The target is an aldolase from Alphaproteobacteria.

Target sequence: MADTFKEKGKGEEQKYNLSQELLFKANSRRNKLLGLWLSEQHFGLQGAAAQEYANELVMIDLDAPGIENVIEKIMLDVEKRACKLSEQLLREKIAELQKVAENQVKNEE

Starting binder sequence: SERRARAQAGLTPEEREEKRVANERKLRYLQLSLDEAERMLREVKAAPVDGEEGRRESRERILRIKAAMDRIRRTMDEVREQ

Predicted starting complex, target first:
């Protein structure tokens, strides 16, 4: 017979894993949305090129999770393209898109 | 493995259990990353390409995704040895 404490631990772990899966999906979705926004609003990229840039941002987070790596990549691209996008404005947009992405993933349950 | 045994030397039973749970969570997260990379790979392979430049760009994207997948797998292997 399974240990009652062991079964409760498994239930808590499953709840943790489900919440982390949703967060992962939201973060991936946010990076995709962010890349498309940057492409269209600041980098002059459209169609396949915009999709490729957005996928690059998703990829950054897969290797080394954390928004700071994504921001670092974007700020380098902003500098290379001589765009007028401040880090402050970028962080505000990231926060906005995080809420959008979390809502989208939640509604897909 | 000898690496895992060395990494756990000096840990109390409670500390070993906490590390085991943390590693399982890390492996699950890395599996999510691997699954997403696999989905992206399928998307790139299925996308229509136009001409030699399109094929070259598609091949470069495929190579980058595969490299990321390899890095994720290596990280998973390292976690398994902890």
């Amino acid at each position: 017979m399974a240990d009652t404490f062991k079964e409760k631990g498994k239930g808590e772990e499953q709840k943790y894993n489900l919440s982390q899966e949703l967060l992962f999906k939201a973060n991936s979705r946010r990076n995709k949305l962010l890349g498309l926004w940057l492409s269209e609003q600041h980098f002059g990229l459209q169609g396949a090129a915009a999709q490729e840039y957005a996928n690059e941002l998703v990829m950054i987070d897969l290797d080394a999770p954390g928004i700071e790596n994504v921001i670092e990549k974007i700020m380098l691209d902003v500098e290379k393209r001589a765009c007028k996008l401040s880090e402050q404005l970028l962080r505000e947009k990231i926060a906005e898109l995080q809420k959008v992405a979390e809502n989208q993933v939640k509604n897909e349950e | 493995s000898e690496r895992r045994a060395r990494a756990q030397a000096g840990l109390t039973p409670e500390e070993r259990e906490e590390k085991r749970v943390a590693n399982e969570r890390k492996l699950r997260y890395l599996q999510l990353s691997l699954d997403e990379a696999e989905r992206m790979l399928r998307e790139v392979k299925a996308a229509p390409v136009d001409g030699e430049e399109g094929r070259r760009e598609s091949r470069e994207r495929i190579l980058r995704i595969k490299a990321a997948m390899d890095r994720i797998r290596r990280t998973m292997d390292e976690v398994r040895e902890q």

Every structure and binding outcome described here is a computational prediction, and none comes from an experiment.

## Step 1: Positions 21, 61 and 71

Q: What happens when the binder takes V21L in helix 2, with R61K and R71N in helix 3?

A: Predicted binding is essentially unchanged. The longer L21 reaches target Y16, K61 preserves the salt bridge to target E52, and N71 replaces a salt bridge to target D63 with a hydrogen bond. Binder R25 loses its salt bridge to target E13. Gains and losses may cancel, and the starting design remains the parent sequence.

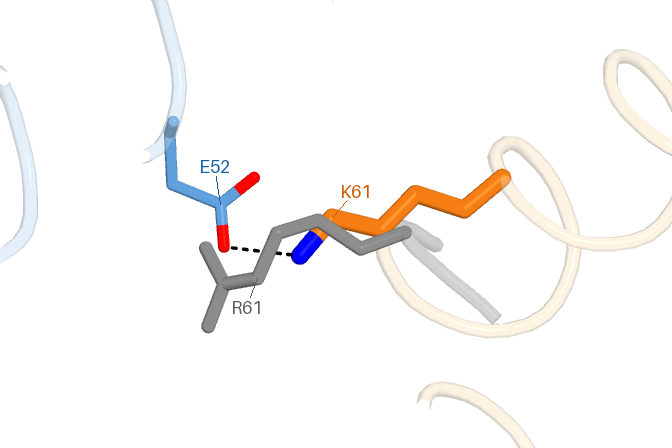
Binder edit R61K beside target E52, with the old side chain gray, the new one orange and target residues blue. The close-ups each come from a single predicted structure, whose polar contacts are dashed; the text follows the consensus of the predictions, so the two can differ.

## Step 2: Positions 36, 43 and 71

Q: How does the binder respond to E36K and E43D in helix 2, plus R71Y?

A: The set is predicted to be tolerated, though the binder adopts a different pose. Binder E36 lay against target F24, V58 and L62 and hydrogen-bonded to S28; K36 meets target M59 instead. Binder Y71 rests on target K32 and V58, while D43 makes no lasting contact. The new arrangement offers no computed advantage and is not kept.

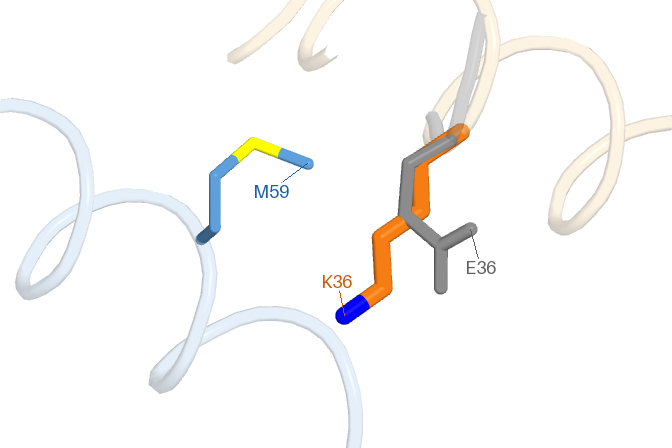
Binder edit E36K with target M59, the old binder overlaid on the new pose.

## Step 3: Position 40

Q: What does M40F, in helix 2, do on its own?

A: Predicted affinity stays about level. Like the methionine, F40 covers target N55, V58 and M59, and it also reaches L62. However, binder I65 loses target M59, and binder E36 loses its hydrogen bond to target S28. The ring seems to redistribute contacts without a net gain, so M40 stays.

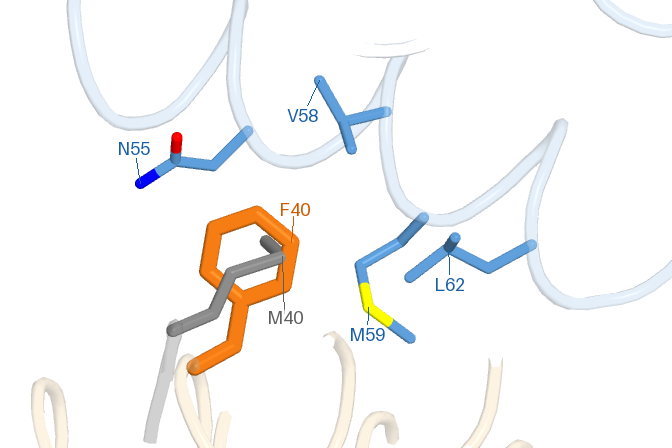
Binder edit M40F among target N55, V58, M59 and L62.

## Step 4: Positions 28, 43 and 65

Q: What follows from R28Q and E43Y in helix 2, together with I65L in helix 3?

A: This design is predicted to bind worse. Binder R28 lay against target N17, whereas Q28 meets Q20. Binder Y43 finds no stable partner, and L65 keeps the contact with target M59. Binder R25 and M40 also slip off target Y16 and V58, respectively. No single edit can be blamed, and all are dropped.

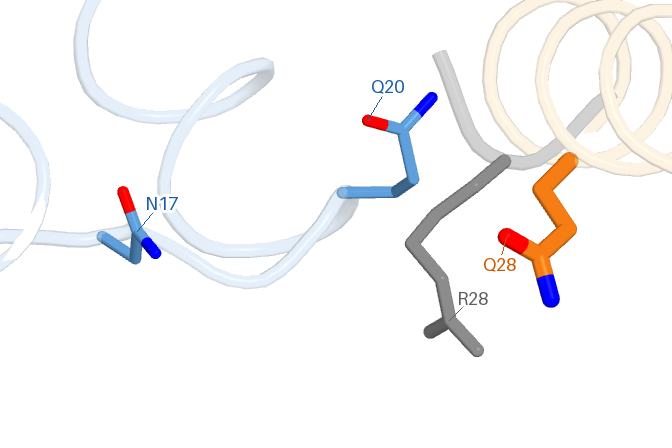
Binder edit R28Q near target N17 and Q20.

## Step 5: Positions 36, 43 and 61

Q: How do E36M, E43Y and R61L fare together?

A: They are expected to reduce affinity. Binder M36 retains target F24, V58 and L62 but gives up the hydrogen bond to S28, and Y43 only grazes the target. Binder L61 touches target E52 and M59 but cannot form a salt bridge. Binder E24 and E57 also come near target E13 and E52, respectively. Poorer charge matching is a plausible cause, and the parent sequence stands.

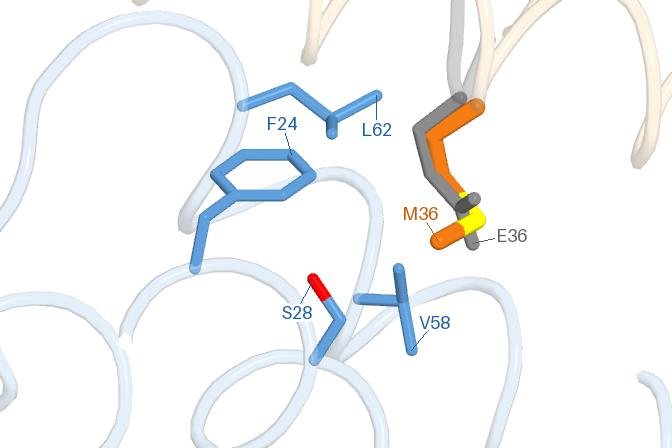
Binder edit E36M with target F24, S28, V58 and L62.

## Step 6: Positions 21, 29 and 71

Q: What is the effect of V21A and Y29A in helix 2, combined with R71P?

A: The combination is predicted to be severely damaging, and no reliable bound arrangement emerges. Alanine removes the binder's Y29 ring, which lay against target F24 and P65. Proline removes the salt bridge from binder R71 to target D63 and may distort helix 3. Either could matter, whereas binder V21 only brushed target E13. The edits are discarded.

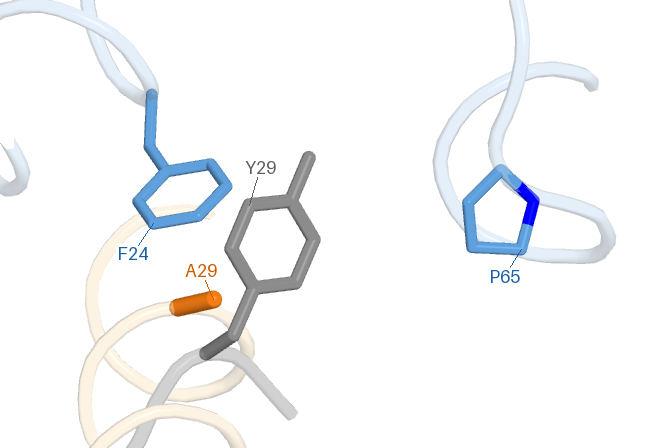
Binder edit Y29A, shown with target F24 and P65.

## Step 7: Position 32

Q: What comes of the single edit L32F in helix 2?

A: Predicted binding is sharply reduced. Binder L32 sits against target E21 and F24, and F32 keeps both while adding Q20. These contacts do not explain the drop, though the rigid ring may fit poorly where leucine fits well. L32 is retained.

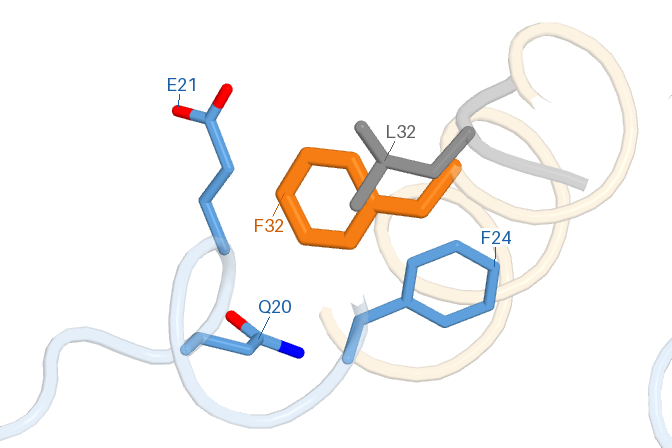
Binder edit L32F beside target Q20, E21 and F24.

## Step 8: Positions 21, 64 and 71

Q: What if V21A is paired with R64G and R71S in helix 3?

A: Predicted binding is about the same. Binder R64 and R71 give up their salt bridges to target E52 and D63, and A21 has no persistent contact, while binder Y29 gains target A64. Those bridges appear dispensable here. The result also suggests that V21A was not the main problem in step 6. The parent sequence is unchanged.

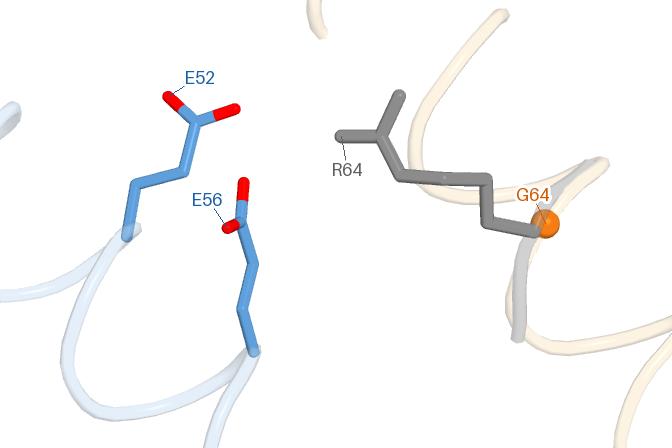
Binder edit R64G near target E52 and E56.

## Step 9: Position 61

Q: How does R61K behave alone?

A: It is predicted to be tolerated, without a clear gain. Binder K61 lies against target E52 and forms a salt bridge with it, as the arginine did. Either long, positive side chain seems to serve, and R61 stays.

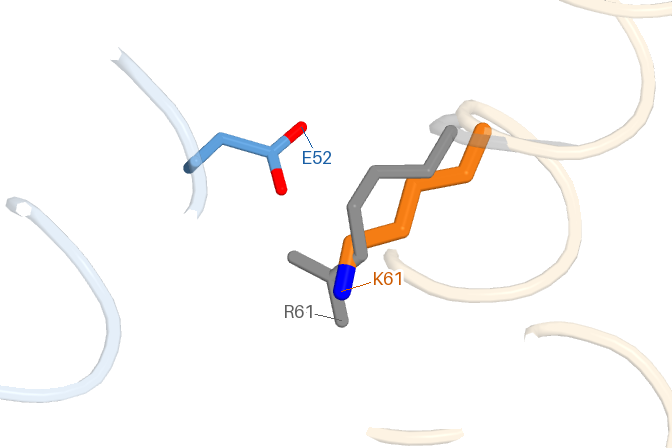
Binder edit R61K next to target E52.

## Step 10: Position 65

Q: What does I65R do in helix 3?

A: It is expected to enhance affinity. Binder I65 touched target M59; R65 preserves that contact and adds a salt bridge to target E52. Arginine probably suits this spot because its hydrocarbon stem can lie against methionine while its charged tip reaches the acid, which neither isoleucine nor leucine can pair with. Binder R25 and Y29 also gain contact with target Q20, although binder E36 loses its bond to target S28. This design becomes the parent sequence.

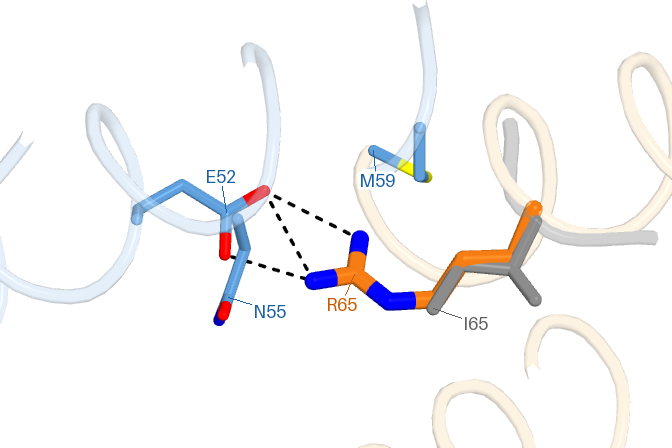
Binder edit I65R with target E52, N55 and M59.

## Step 11: Positions 29, 37 and 61

Q: How does the new parent sequence take Y29R and A37S in helix 2, along with R61M?

A: The result is computed to be highly unfavorable. Binder Y29 covered target Q20, F24 and P65, but R29 holds only P65. Binder M61 touches target E52 without a salt bridge, and S37 merely skims target M59 and L62. As in steps 5 and 6, losing the charge at 61 or the ring at 29 accompanies a setback, though neither is isolated. None of these edits is kept.

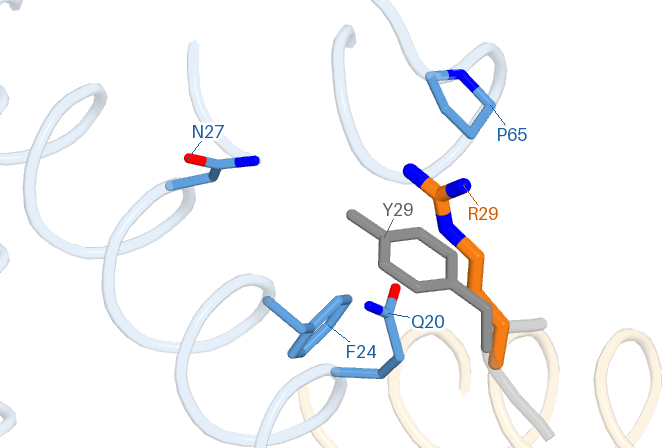
Binder edit Y29R with target Q20, F24, N27 and P65.

## Step 12: Position 40 with R65 present

Q: What does M40F do in this background?

A: The design is now predicted to bind worse. Binder F40 again adds target L62 to N55, V58 and M59, but binder R25 and Y29 lose the contacts with target Q20 gained in step 10. The ring may nudge helix 2 in a way that costs something only once those contacts exist. M40 remains.

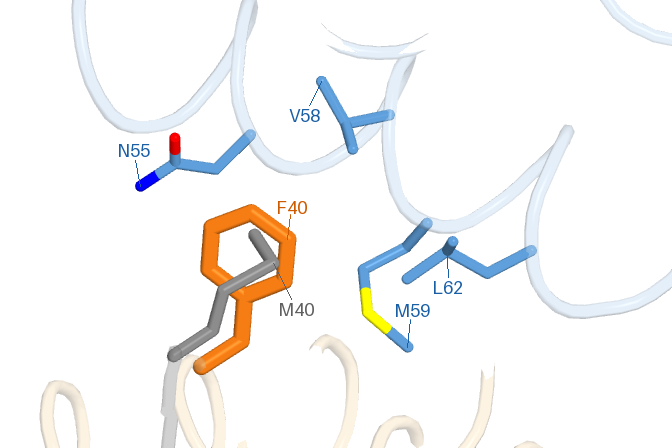
Binder edit M40F against target N55, V58, M59 and L62.

## Step 13: Position 68

Q: What is the outcome of A68Y in helix 3?

A: It is expected to reduce affinity greatly. Binder A68 only brushed target D63, whereas Y68 presses against M59 and D63. Meanwhile, binder I72 loses target L62, and binder R25 and Y29 lose their contacts with target Q20. In these surroundings, the bulky ring may disturb how both helices sit. The edit is set aside.

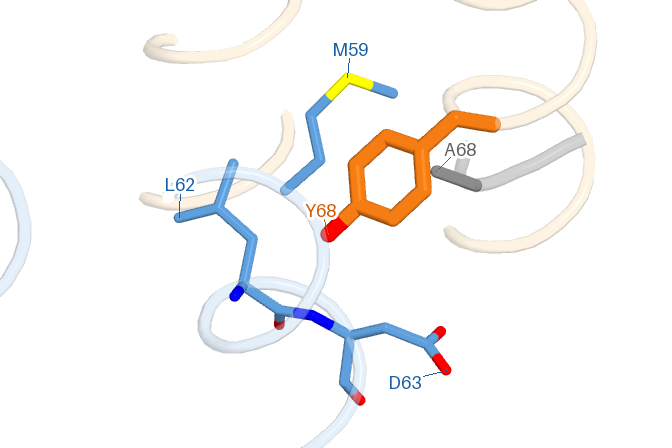
Binder edit A68Y near target M59, L62 and D63.

## Step 14: Positions 32, 33 and 36

Q: What happens with L32D, S33V and E36I, all in helix 2?

A: The set is predicted to be very damaging, leaving no dependable model of the complex. Aspartate puts a negative charge where binder L32 met target E21 and F24. Valine removes the hydroxyl of binder S33, which had a hydrogen bond to the backbone of target L62. Isoleucine changes the side chain facing target F24 and L62. Their separate effects are unknown, and all are dropped.

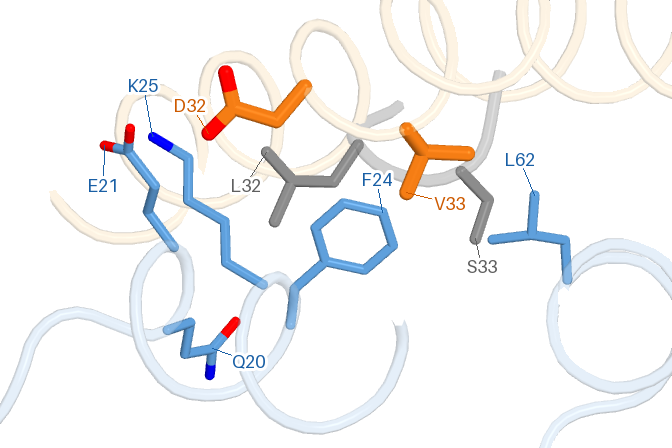
Binder edits S33V and L32D with target Q20, E21, F24, K25 and L62.

## Step 15: Positions 36, 37 and 68

Q: How do E36L and A37L in helix 2 work alongside A68Y?

A: Predicted binding is improved. Binder L36 keeps target F24 and L62, now without a charge beside those nonpolar residues. Binder L37 reaches target M59 and L62, where alanine hardly made contact. Binder Y68 sits differently than in step 13, lying along target E56, M59 and I60 and hydrogen-bonding to E56.

Since A68Y alone was computed to be very unfavorable, one or both leucines presumably let the ring settle differently. The gain belongs to the combination, and all three edits enter the parent sequence.

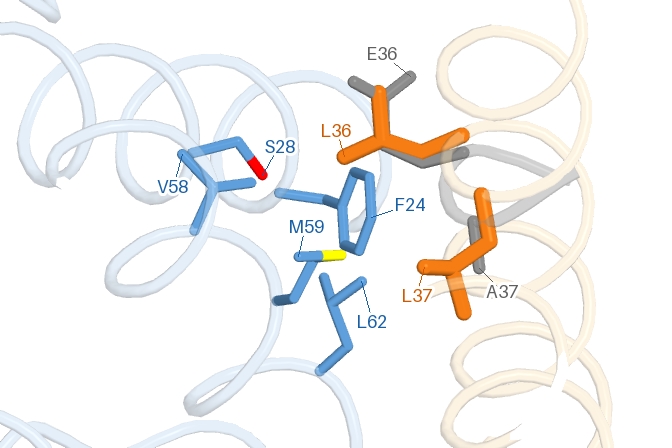
Binder edits E36L and A37L with target F24, S28, V58, M59 and L62.

## Step 16: Positions 28, 68 and 72

Q: What results from R28Y, together with Y68V and I72D in helix 3?

A: This design is predicted to bind far worse, and its pose shifts. Binder Y28 trades a salt bridge with target E21 for hydrogen bonds to E21 and the N17 backbone. Binder V68 loses the tyrosine's hold on target E56, M59 and I60, and D72 loses the isoleucine's contacts with target L62 and D63. Detaching this part of helix 3 probably contributes, so the parent sequence is retained.

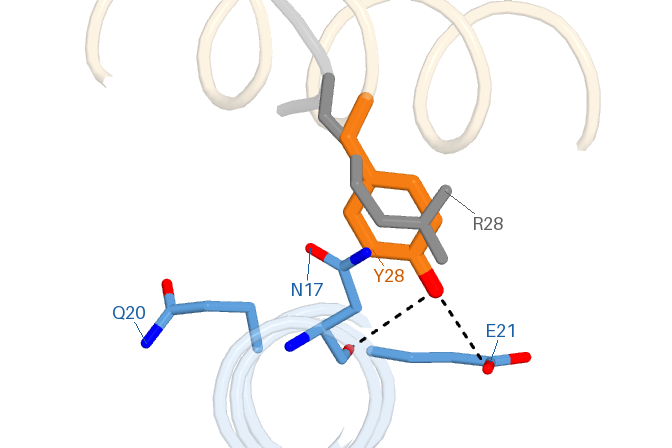
Binder edit R28Y beside target N17, Q20 and E21.

## Step 17: Position 26

Q: What difference does K26Q make in helix 2?

A: Predicted binding is effectively unchanged. Neither lysine nor glutamine makes a sustained contact with the target, which probably explains the indifference. K26 stays.

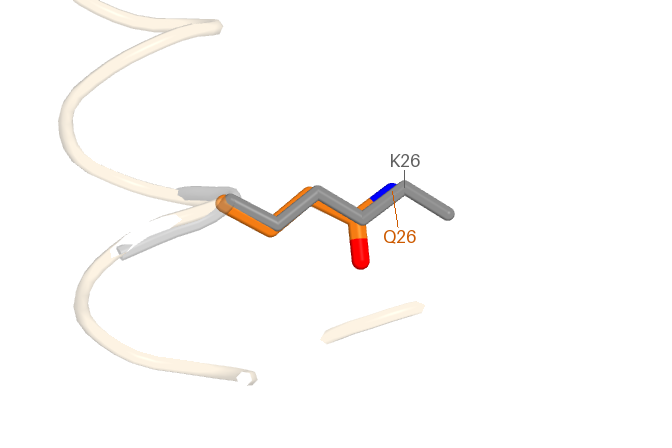
Binder edit K26Q, with no target residue close enough to be drawn.

## The resulting design

The best design comes from step 15 and carries E36L, A37L, I65R and A68Y. It is predicted to bind far better than the starting design, with a confidently modelled interface.

Final binder sequence: SERRARAQAGLTPEEREEKRVANERKLRYLQLSLDLLERMLREVKAAPVDGEEGRRESRERILRRKAYMDRIRRTMDEVREQ

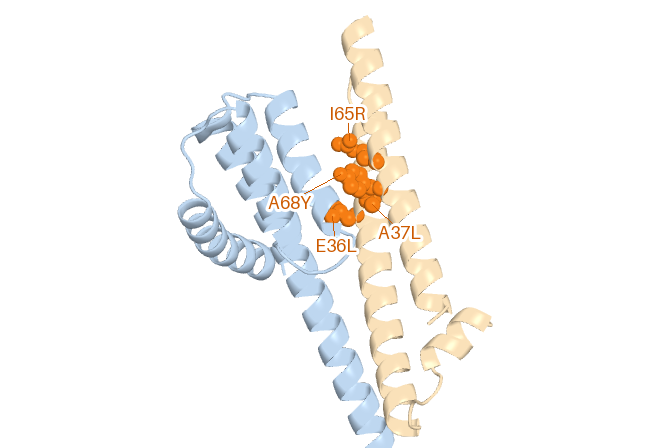
The whole final complex, with the target pale blue, the binder pale orange and side chains that differ from the start as orange spheres.

## What this target wants

The predictions favor nonpolar coverage of target F24, V58, M59 and L62 by binder helix 2. That means tyrosine at 29, leucine at 32 and methionine at 40, with S33 hydrogen-bonding to the target backbone. They favor L36, L37 and Y68 as a group, with the ring against target E56, M59 and I60 and binder I72 beside target L62. Hydrophobicity at 36 is not sufficient, since methionine and isoleucine there appeared in designs predicted to bind worse.

Around this core, the predictions favor long, positive side chains facing the target's acids. Binder R65 near target E52 has the most direct support, with arginine or lysine at 61 beside it. Binder R25 and R28 pair with target E13 and E21. Binder positions 21, 26, 64 and 71 appear more forgiving in the backgrounds tried.

The predictions argue against phenylalanine at binder 32, phenylalanine at 40 alongside R65, and Y68 without the accompanying leucine edits. Less certainly, because these came in combinations, they discourage aspartate at 32 or 72, proline at 71, and loss of the ring at 29 or the charge at 61.